# A nanobody against a peptidase M15 family protein

How do you hold a protein surface on which oily side chains lie right beside polar ones? A binder has to cover the first kind without stranding the second away from water. That was the problem posed by this site on a peptidase M15 family protein from Rickettsieae.

Here is the target: MYKKLSRKYYIPYFTHSELACKQTGKIVLAEGFAEKLIELRNIFGKSMPVVSGCRTREYNTKIKGAKNSFHIYDYPHHSGKGCCAVDIATTDSNYRGNLTALAWSLGWSVGIHKNFLHIDRRIDYTTSNQIMFLYD

And here is the starting binder, a nanobody: QVQLVESGGGLVQAGGSLRLSCAASGSIFSLFAAGWYRQAPGKQRELVATITSSGITYYADSVKGRFTISRDNAKNTVYLQMNSLKPEDTAVYYCRHLFLQRRLFLTYWGQGTQVTVSS

Here is the predicted structure of the unmutated complex.
């Protein structure tokens, strides 16, 4: 039996602390991104624990993230002008497979890491097609 | 190369049923996910239903309870059973498959089948 707990949410399902930049505490989401994240969560129907959301360019470099990471909110490198990526903590094979399949079906790009799934909406803000990739 | 062929579309009265089929042929890889999408005139293509490799299904809210996605792995075919059809379901329906071969994901679209629901 799941116990529902009251939490400080920034948007439905997702807390401020989950989405905020760990360096600055700020949340700046690309226009339209919140709606897509909520849509995915609604359809998926299971908790999606975010371990990384917004990042400054400086913080992204510090943690050796990709130069033009879709987590970056304070340096424009796509038309959305904000973060359009989240990393979801998961190690369960079924959870990972099911979320990957659904996110892909809904237009998300997916990066598969042993400890998390990276998902982003690059298709909404760039000329890039959806991609799927594996972390080393 | 994989080819996806949709069938089962047509004209049906509101409240009726149709069953769409999406048969895969060619060099078949492990199916990671399959889905049905639809596009009505003047609208963006939208996800209708998806089925995962483990058999878990997901549905758009607009079709939940009325449509069922399923698959027959022996026939390399994915189905969409559409019940209680409404005029708003009128669209071209497309299937999409996501295959996994080793460490490579490959995606394919079908050419579409028309579904028309008259009032």
């Amino acid at each position: 039996m799941y116990k529902k707990l009251s939490r400080k949410y920034y948007i439905p399902y997702f807390t401020h602390s989950e989405l905020a930049c760990k360096q600055t505490g700020k949340i700046v989401l690309a226009e339209g991104f919140a709606e897509k994240l909520i849509e995915l969560r609604n359809i998926f129907g299971k908790s999606m624990p975010v371990v990384s959301g917004c990042r400054t360019r400086e913080y992204n470099t510090k943690i050796k993230g990709a130069k033009n990471s879709f987590h970056i909110y304070d340096y424009p490198h796509h038309s959305g002008k904000g973060c359009c990526a989240v990393d979801i903590a998961t190690t369960d094979s079924n959870y990972r497979g099911n979320l990957t399949a659904l996110a892909w079906s809904l237009g998300w790009s997916v990066g598969i890491h042993k400890n998390f799934l990276h998902i982003d909406r690059r298709i909404d803000y760039t000329t890039s097609n959806q991609i799927m990739f594996l972390y080393d | 190369q994989v080819q996806l062929v949709e069938s089962g579309g047509g004209l049906v009265q509101a409240g009726g049923s149709l069953r769409l089929s999406c048969a895969a042929s060619g060099s078949i890889f492990s199916l990671f996910a399959a889905g049905w999408y639809r596009q009505a005139p003047g609208k963006q293509r939208e996800l209708v239903a998806t089925i995962t490799s483990s058999g878990i299904t997901y549905y758009a809210d607009s079709v939940k309870g009325r449509f069922t996605i399923s698959r027959d792995n022996a026939k390399n075919t994915v189905y969409l059973q559409m019940n209680s059809l409404k005029p708003e379901d009128t669209a071209v329906y497309y299937c999409r498959h996501l295959f996994l071969q080793r460490r490579l994901f490959l995606t394919y679209w079908g050419q579409g089948t028309q579904v028309t629901v008259s009032s």

Every structure here was modelled, and every verdict on binding was a prediction drawn from the modelled interface, with nothing measured. I number residues sequentially along each chain, without an antibody numbering scheme.

## The rim of the interface and the helical face

The first mutant carried T57→A, in the binder's CDR2, where threonine had no lasting contact with the target. Set against the starting design, its predicted binding was superior. Alanine made no lasting contact either, so the contacts did not explain the gain. The substitution was carried forward.

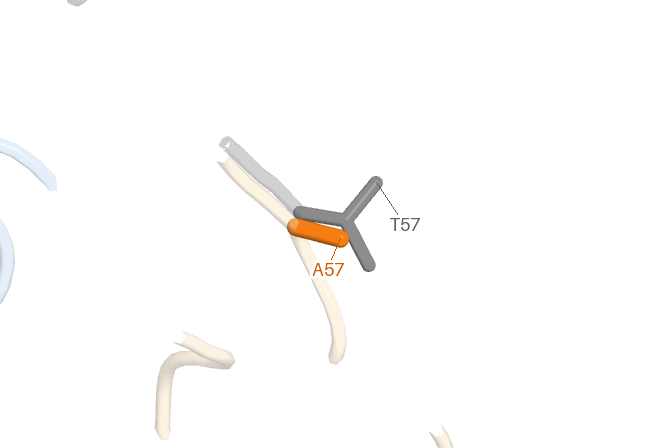
T57→A, with no target residue near enough to draw; close-ups show the old side chain in gray, the new one in orange and target residues in blue. Each close-up shows one of several predicted models, with close polar atoms joined by dashes; only those that persist from model to model count as bonds in the text.

Next came F32→N in CDR1, where the phenylalanine lay against the target's T100 and A101. The modelled interaction suffered badly. Asparagine found no steady partner, and the binder's A33 and R103 lost their contacts with the target's A101 and L134. A small polar amide was probably a poor cover for those methyl groups.

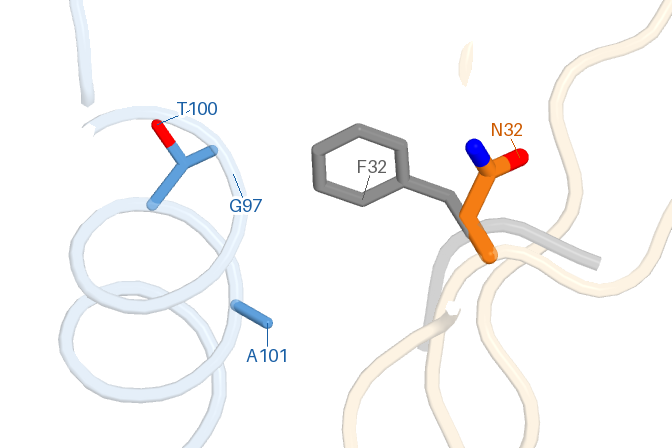
F32→N beside the target's G97, T100 and A101.

In CDR3, T107→V changed a residue that rested on the target's W104. Given this substitution, predicted binding dropped steeply. The model could not place the binder with confidence. Valine is nearly threonine's shape, with a methyl in place of the hydroxyl, so I would suspect that the hydroxyl mattered, although it had shown no hydrogen bond to the target.

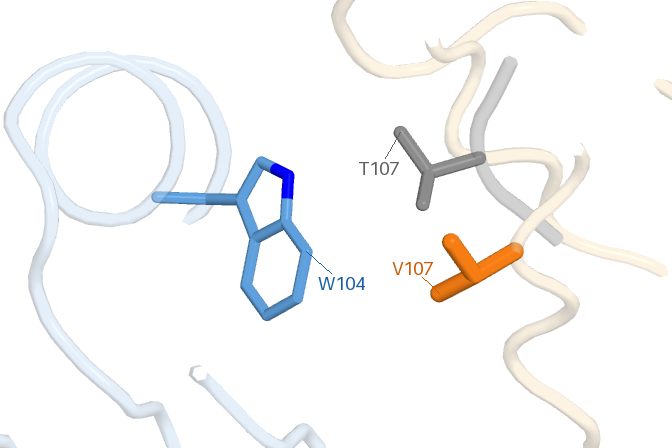
T107→V beside the target's W104.

Back in CDR1, A33→F replaced an alanine that touched the target's A101. It yielded a binder expected to grip far less firmly than the best design so far. The ring reached the target's A101, W104 and M132, but the binder's F32 came off T100 and A101, and its F105 came off I112. The extra bulk seemed to win contacts at its neighbours' expense.

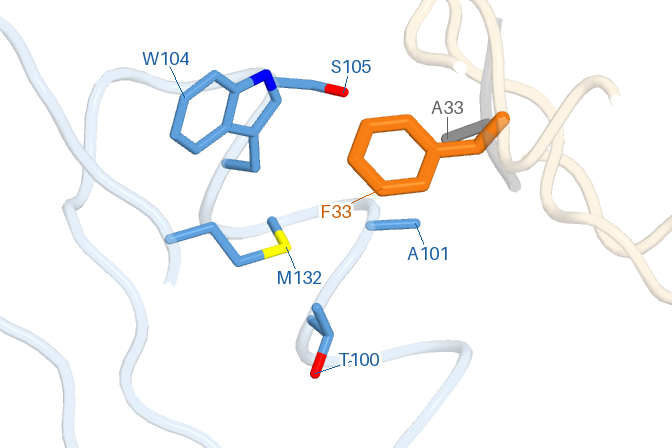
A33→F among the target's T100, A101, W104, S105 and M132.

Then we had F32→L + Y58→F. The binder's F32 lay on the target's T100 and A101, while its Y58, in CDR2, covered I43, F44, N98 and L102. Predicted affinity increased, and both substitutions were kept. L32 only grazed A101, F58 retained the tyrosine's partners, and the binder's F105 gained the target's F133.

Shedding a hydroxyl may have suited the largely oily patch under position 58, though neither substitution was tested alone. Since leucine served at position 32 with so little contact, the earlier trouble with asparagine may have owed more to polarity than to losing the ring.

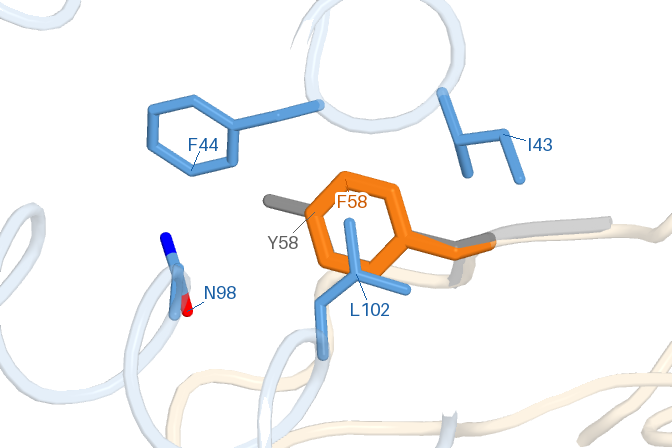
Y58→F against the target's I43, F44, N98 and L102.

The next mutant was T50→Y + R103→N. In CDR2, T50 touched the target's L102 and S105 and hydrogen-bonded to that serine; in CDR3, R103 lay on L134 and formed a salt bridge with D136. With this pair, computed binding weakened greatly.

The binder adopted a different pose. Its Y50 met the target's E39, N42 and I43, hydrogen-bonding to N42, and its N103 met Y9. Perhaps tyrosine could not fit the threonine's space, but the salt bridge had gone too, and the two effects could not be separated.

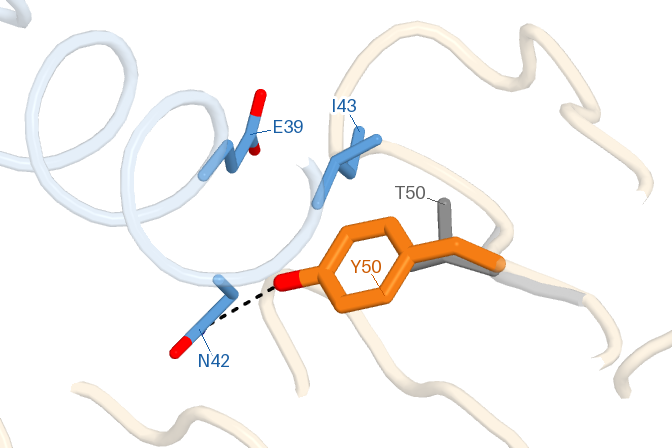
T50→Y near the target's E39, N42 and I43, with the old binder laid onto the new pose.

## The strand patch and the helical face

Now consider F105→H, in CDR3. The binder's phenylalanine sat against I112, M132, F133 and L134, a hydrophobic patch on the target's strands. Against the best design so far, this mutant's predicted binding was far inferior. Histidine kept only M132, while the binder's L98 lost M132 and its R103 lost L134. A smaller, polar ring apparently could not fill the patch or support the surrounding loop.

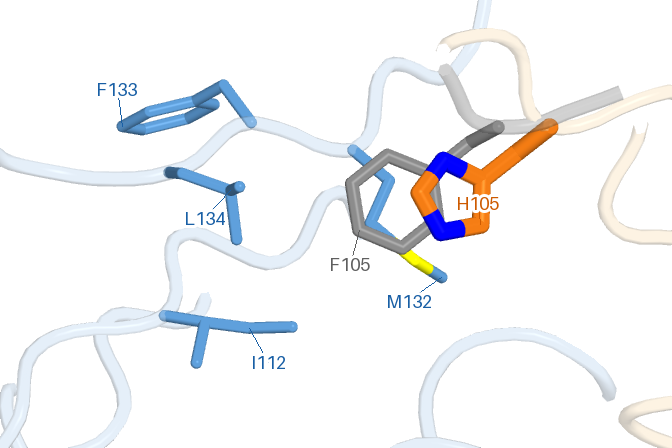
F105→H facing the target's I112, M132, F133 and L134.

F105→L put an aliphatic side chain in place of that same ring on the strand patch. The predicted interaction suffered severely, and no reliable pose emerged. Hydrophobicity alone therefore seemed insufficient; the size and flat face of phenylalanine probably counted as well.

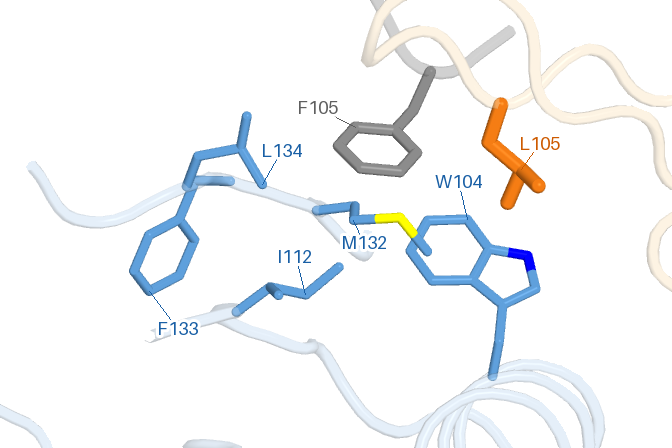
F105→L near the target's W104, I112, M132, F133 and L134.

A33→F + R103→N combined substitutions at the alanine touching the target's A101 and the arginine engaging L134 and D136. Modelled binding fell sharply. F33 reached the target's T100, A101, W104 and M132, but N103 merely brushed L134 and made no salt bridge. The binder's T52 and S54 also lost their hydrogen bonds to the target's N98. Crowding at position 33 was again plausible, which left the separate cost of replacing arginine unknown.

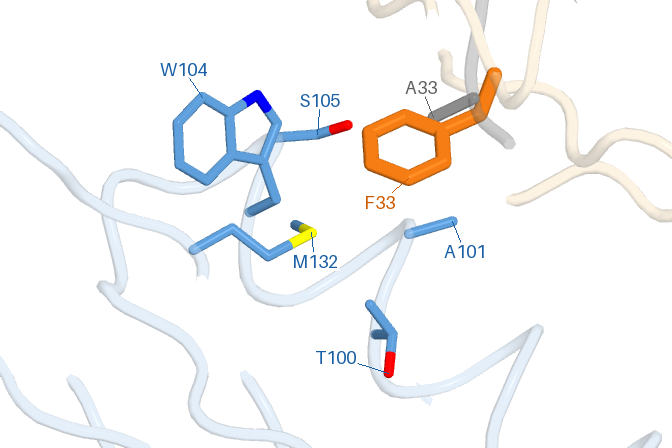
A33→F, from the double mutant, among the target's T100, A101, W104, S105 and M132.

F58→I replaced the CDR2 ring covering the target's I43, F44, N98 and L102. This binder was predicted to hold the target much less firmly, and its placement was uncertain. Both tyrosine and phenylalanine had spanned the patch, so the shorter, branched isoleucine probably lacked the reach and shape.

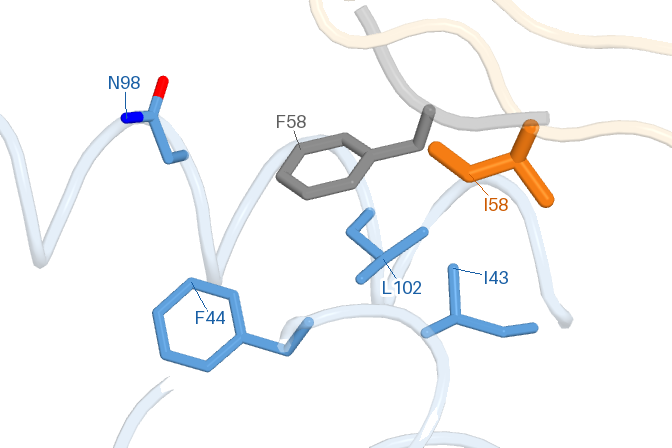
F58→I facing the target's I43, F44, N98 and L102.

In T52→Y + F105→M, the CDR2 threonine had touched the target's N98 and A101 and hydrogen-bonded to N98, while the phenylalanine had covered the strand patch. Computed affinity decreased greatly. No dependable pose was available to inspect. Tyrosine might have crowded the helix, or flexible methionine might have been a poor stand-in for a ring, or both.

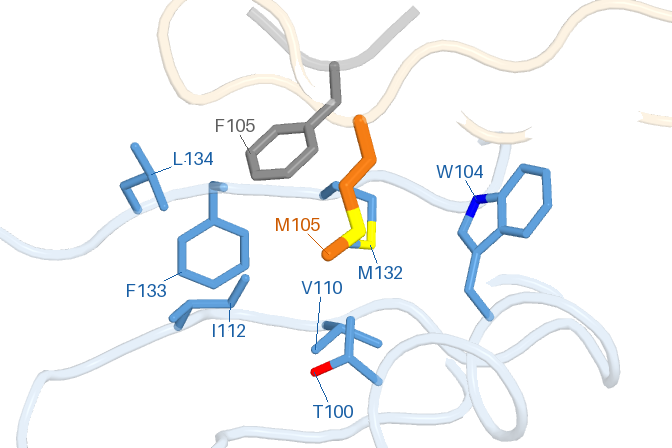
F105→M near the target's T100, W104, V110, I112, M132, F133 and L134, with the mutant laid onto the earlier design's pose.

## Around the target's N98 and W104

S54→R + I56→R changed the CDR2 serine that hydrogen-bonded to the target's N98 and the isoleucine that leaned on it. With these substitutions, predicted binding weakened, though less drastically. R54 moved to the target's S93 and N94, hydrogen-bonding to N94, and R56 stayed on N98. The new bond may not have repaid the lost one, and long, like-charged neighbours may have carried a cost of their own.

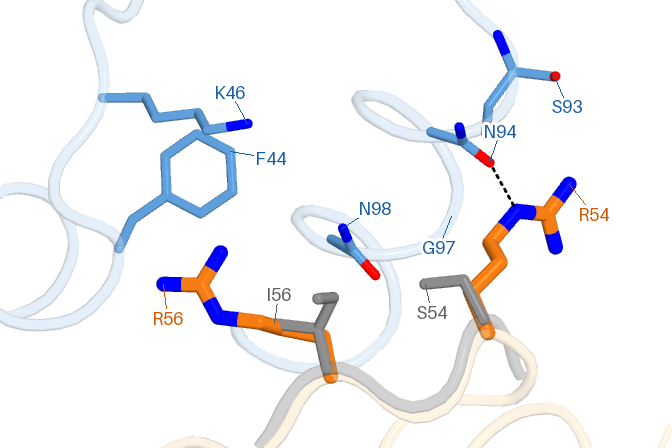
S54→R + I56→R near the target's F44, K46, S93, N94, G97 and N98.

R96→K altered a CDR3 arginine that lay on the target's W104 and hydrogen-bonded to Q130. Compared with the best design so far, its modelled binding was much poorer. Lysine still touched W104 but missed Q130, and the binder's T50 lost the target's L102. The charge was unchanged, which suggested that arginine's reach and hydrogen-bonding geometry mattered.

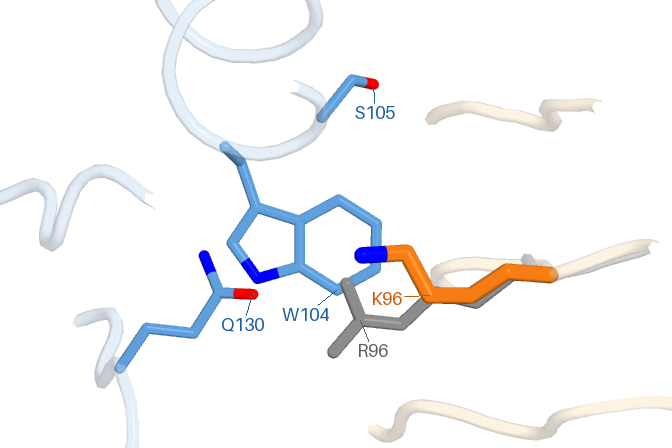
R96→K beside the target's W104, S105 and Q130.

A33→D + F105→L changed both the alanine on the target's A101 and the ring on the strand patch. The computed interaction suffered heavily, and the model settled on no convincing pose. Burying a carboxylate against alanine would be expected to cost energy, but F105→L had fared this badly alone, so we learned little about the aspartate.

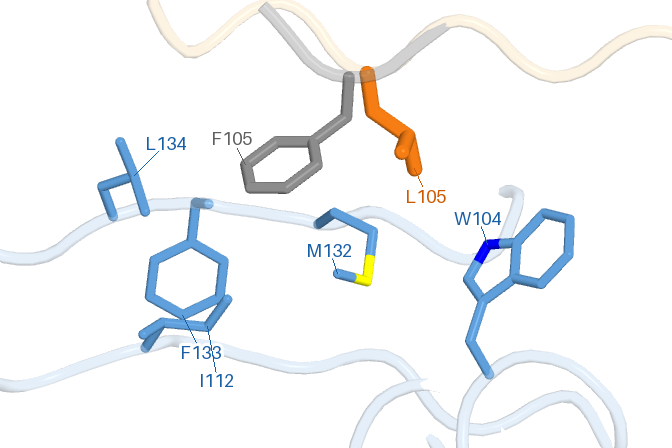
F105→L near the target's W104, I112, M132, F133 and L134, with the double mutant laid onto the earlier design's pose.

L104→T + T107→S lay within CDR3, where the binder's L104 had no lasting target contact and its T107 rested on the target's W104. Given this pair, predicted binding rose, and it became the best design so far. The binder's T104 still had no steady partner, and S107 only skimmed the tryptophan, so the contacts offered no explanation. Serine did keep the hydroxyl that valine had lacked, but neither substitution could be credited alone.

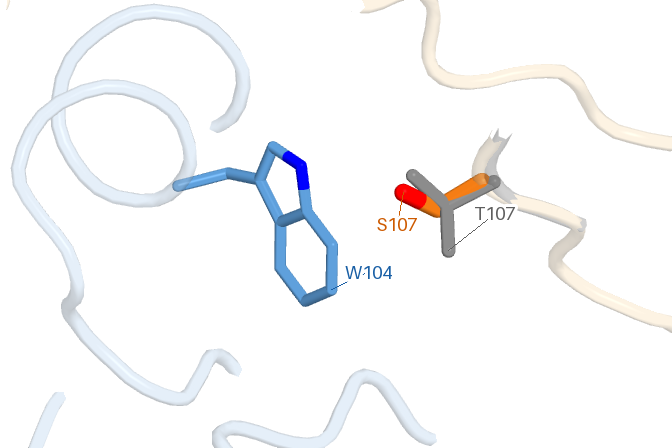
T107→S beside the target's W104.

R96→P replaced the arginine linking the binder to the target's W104 and Q130. It gave a binder with a far weaker predicted grip. Proline touched W104 but, like lysine, made no bond to Q130. That shared loss was a likely cause, and proline may also have strained the backbone.

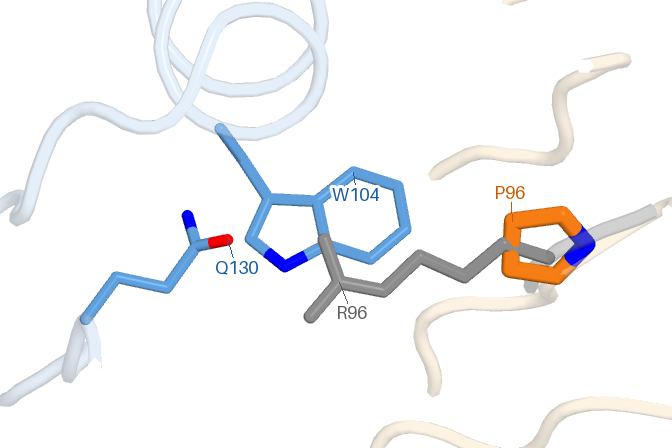
R96→P beside the target's W104 and Q130.

## What this target wants from a binder

The best design overall carried F32→L + T57→A + Y58→F + L104→T + T107→S. Its interface was modelled with confidence, and its predicted binding was far better than that of the starting design.

Here is its sequence: QVQLVESGGGLVQAGGSLRLSCAASGSIFSLLAAGWYRQAPGKQRELVATITSSGIAFYADSVKGRFTISRDNAKNTVYLQMNSLKPEDTAVYYCRHLFLQRRTFLSYWGQGTQVTVSS

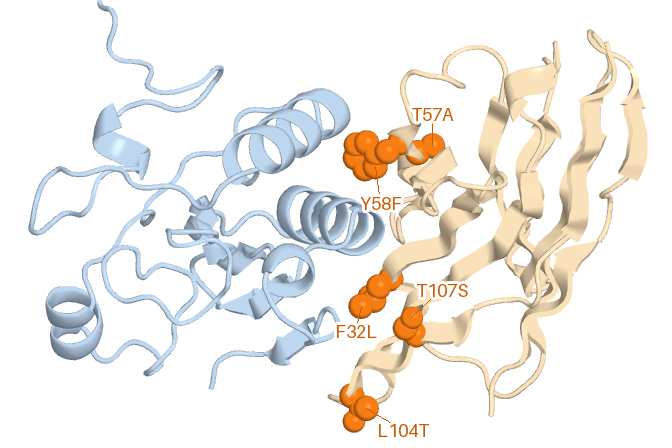
The whole final complex, with the target in pale blue, the binder in pale orange and side chains that differ from the start as orange spheres.

The predictions favored an aromatic ring on each hydrophobic patch: the binder's F105 on the target's I112, M132, F133 and L134, and its F58 on I43, F44, N98 and L102. They also favored arginine at binder position 96, touching the target's W104 and bonding to Q130.

Along the helix, the favored design kept small side chains, with A33 on the target's A101, T50 bonding to S105, and T52 and S54 bonding to N98. Its R103 paired with the target's D136, although that arginine was never replaced alone. Its framework Y37 and L47, on the target's S105, went untested.

At the rim, the predictions favored a nonpolar residue at binder position 32 and a small hydroxyl-bearing one at 107. They argued against bulk at 33, smaller or aliphatic replacements for the rings at 58 and 105, paired arginines at 54 and 56, and, above all, new contacts bought by disturbing those already in place.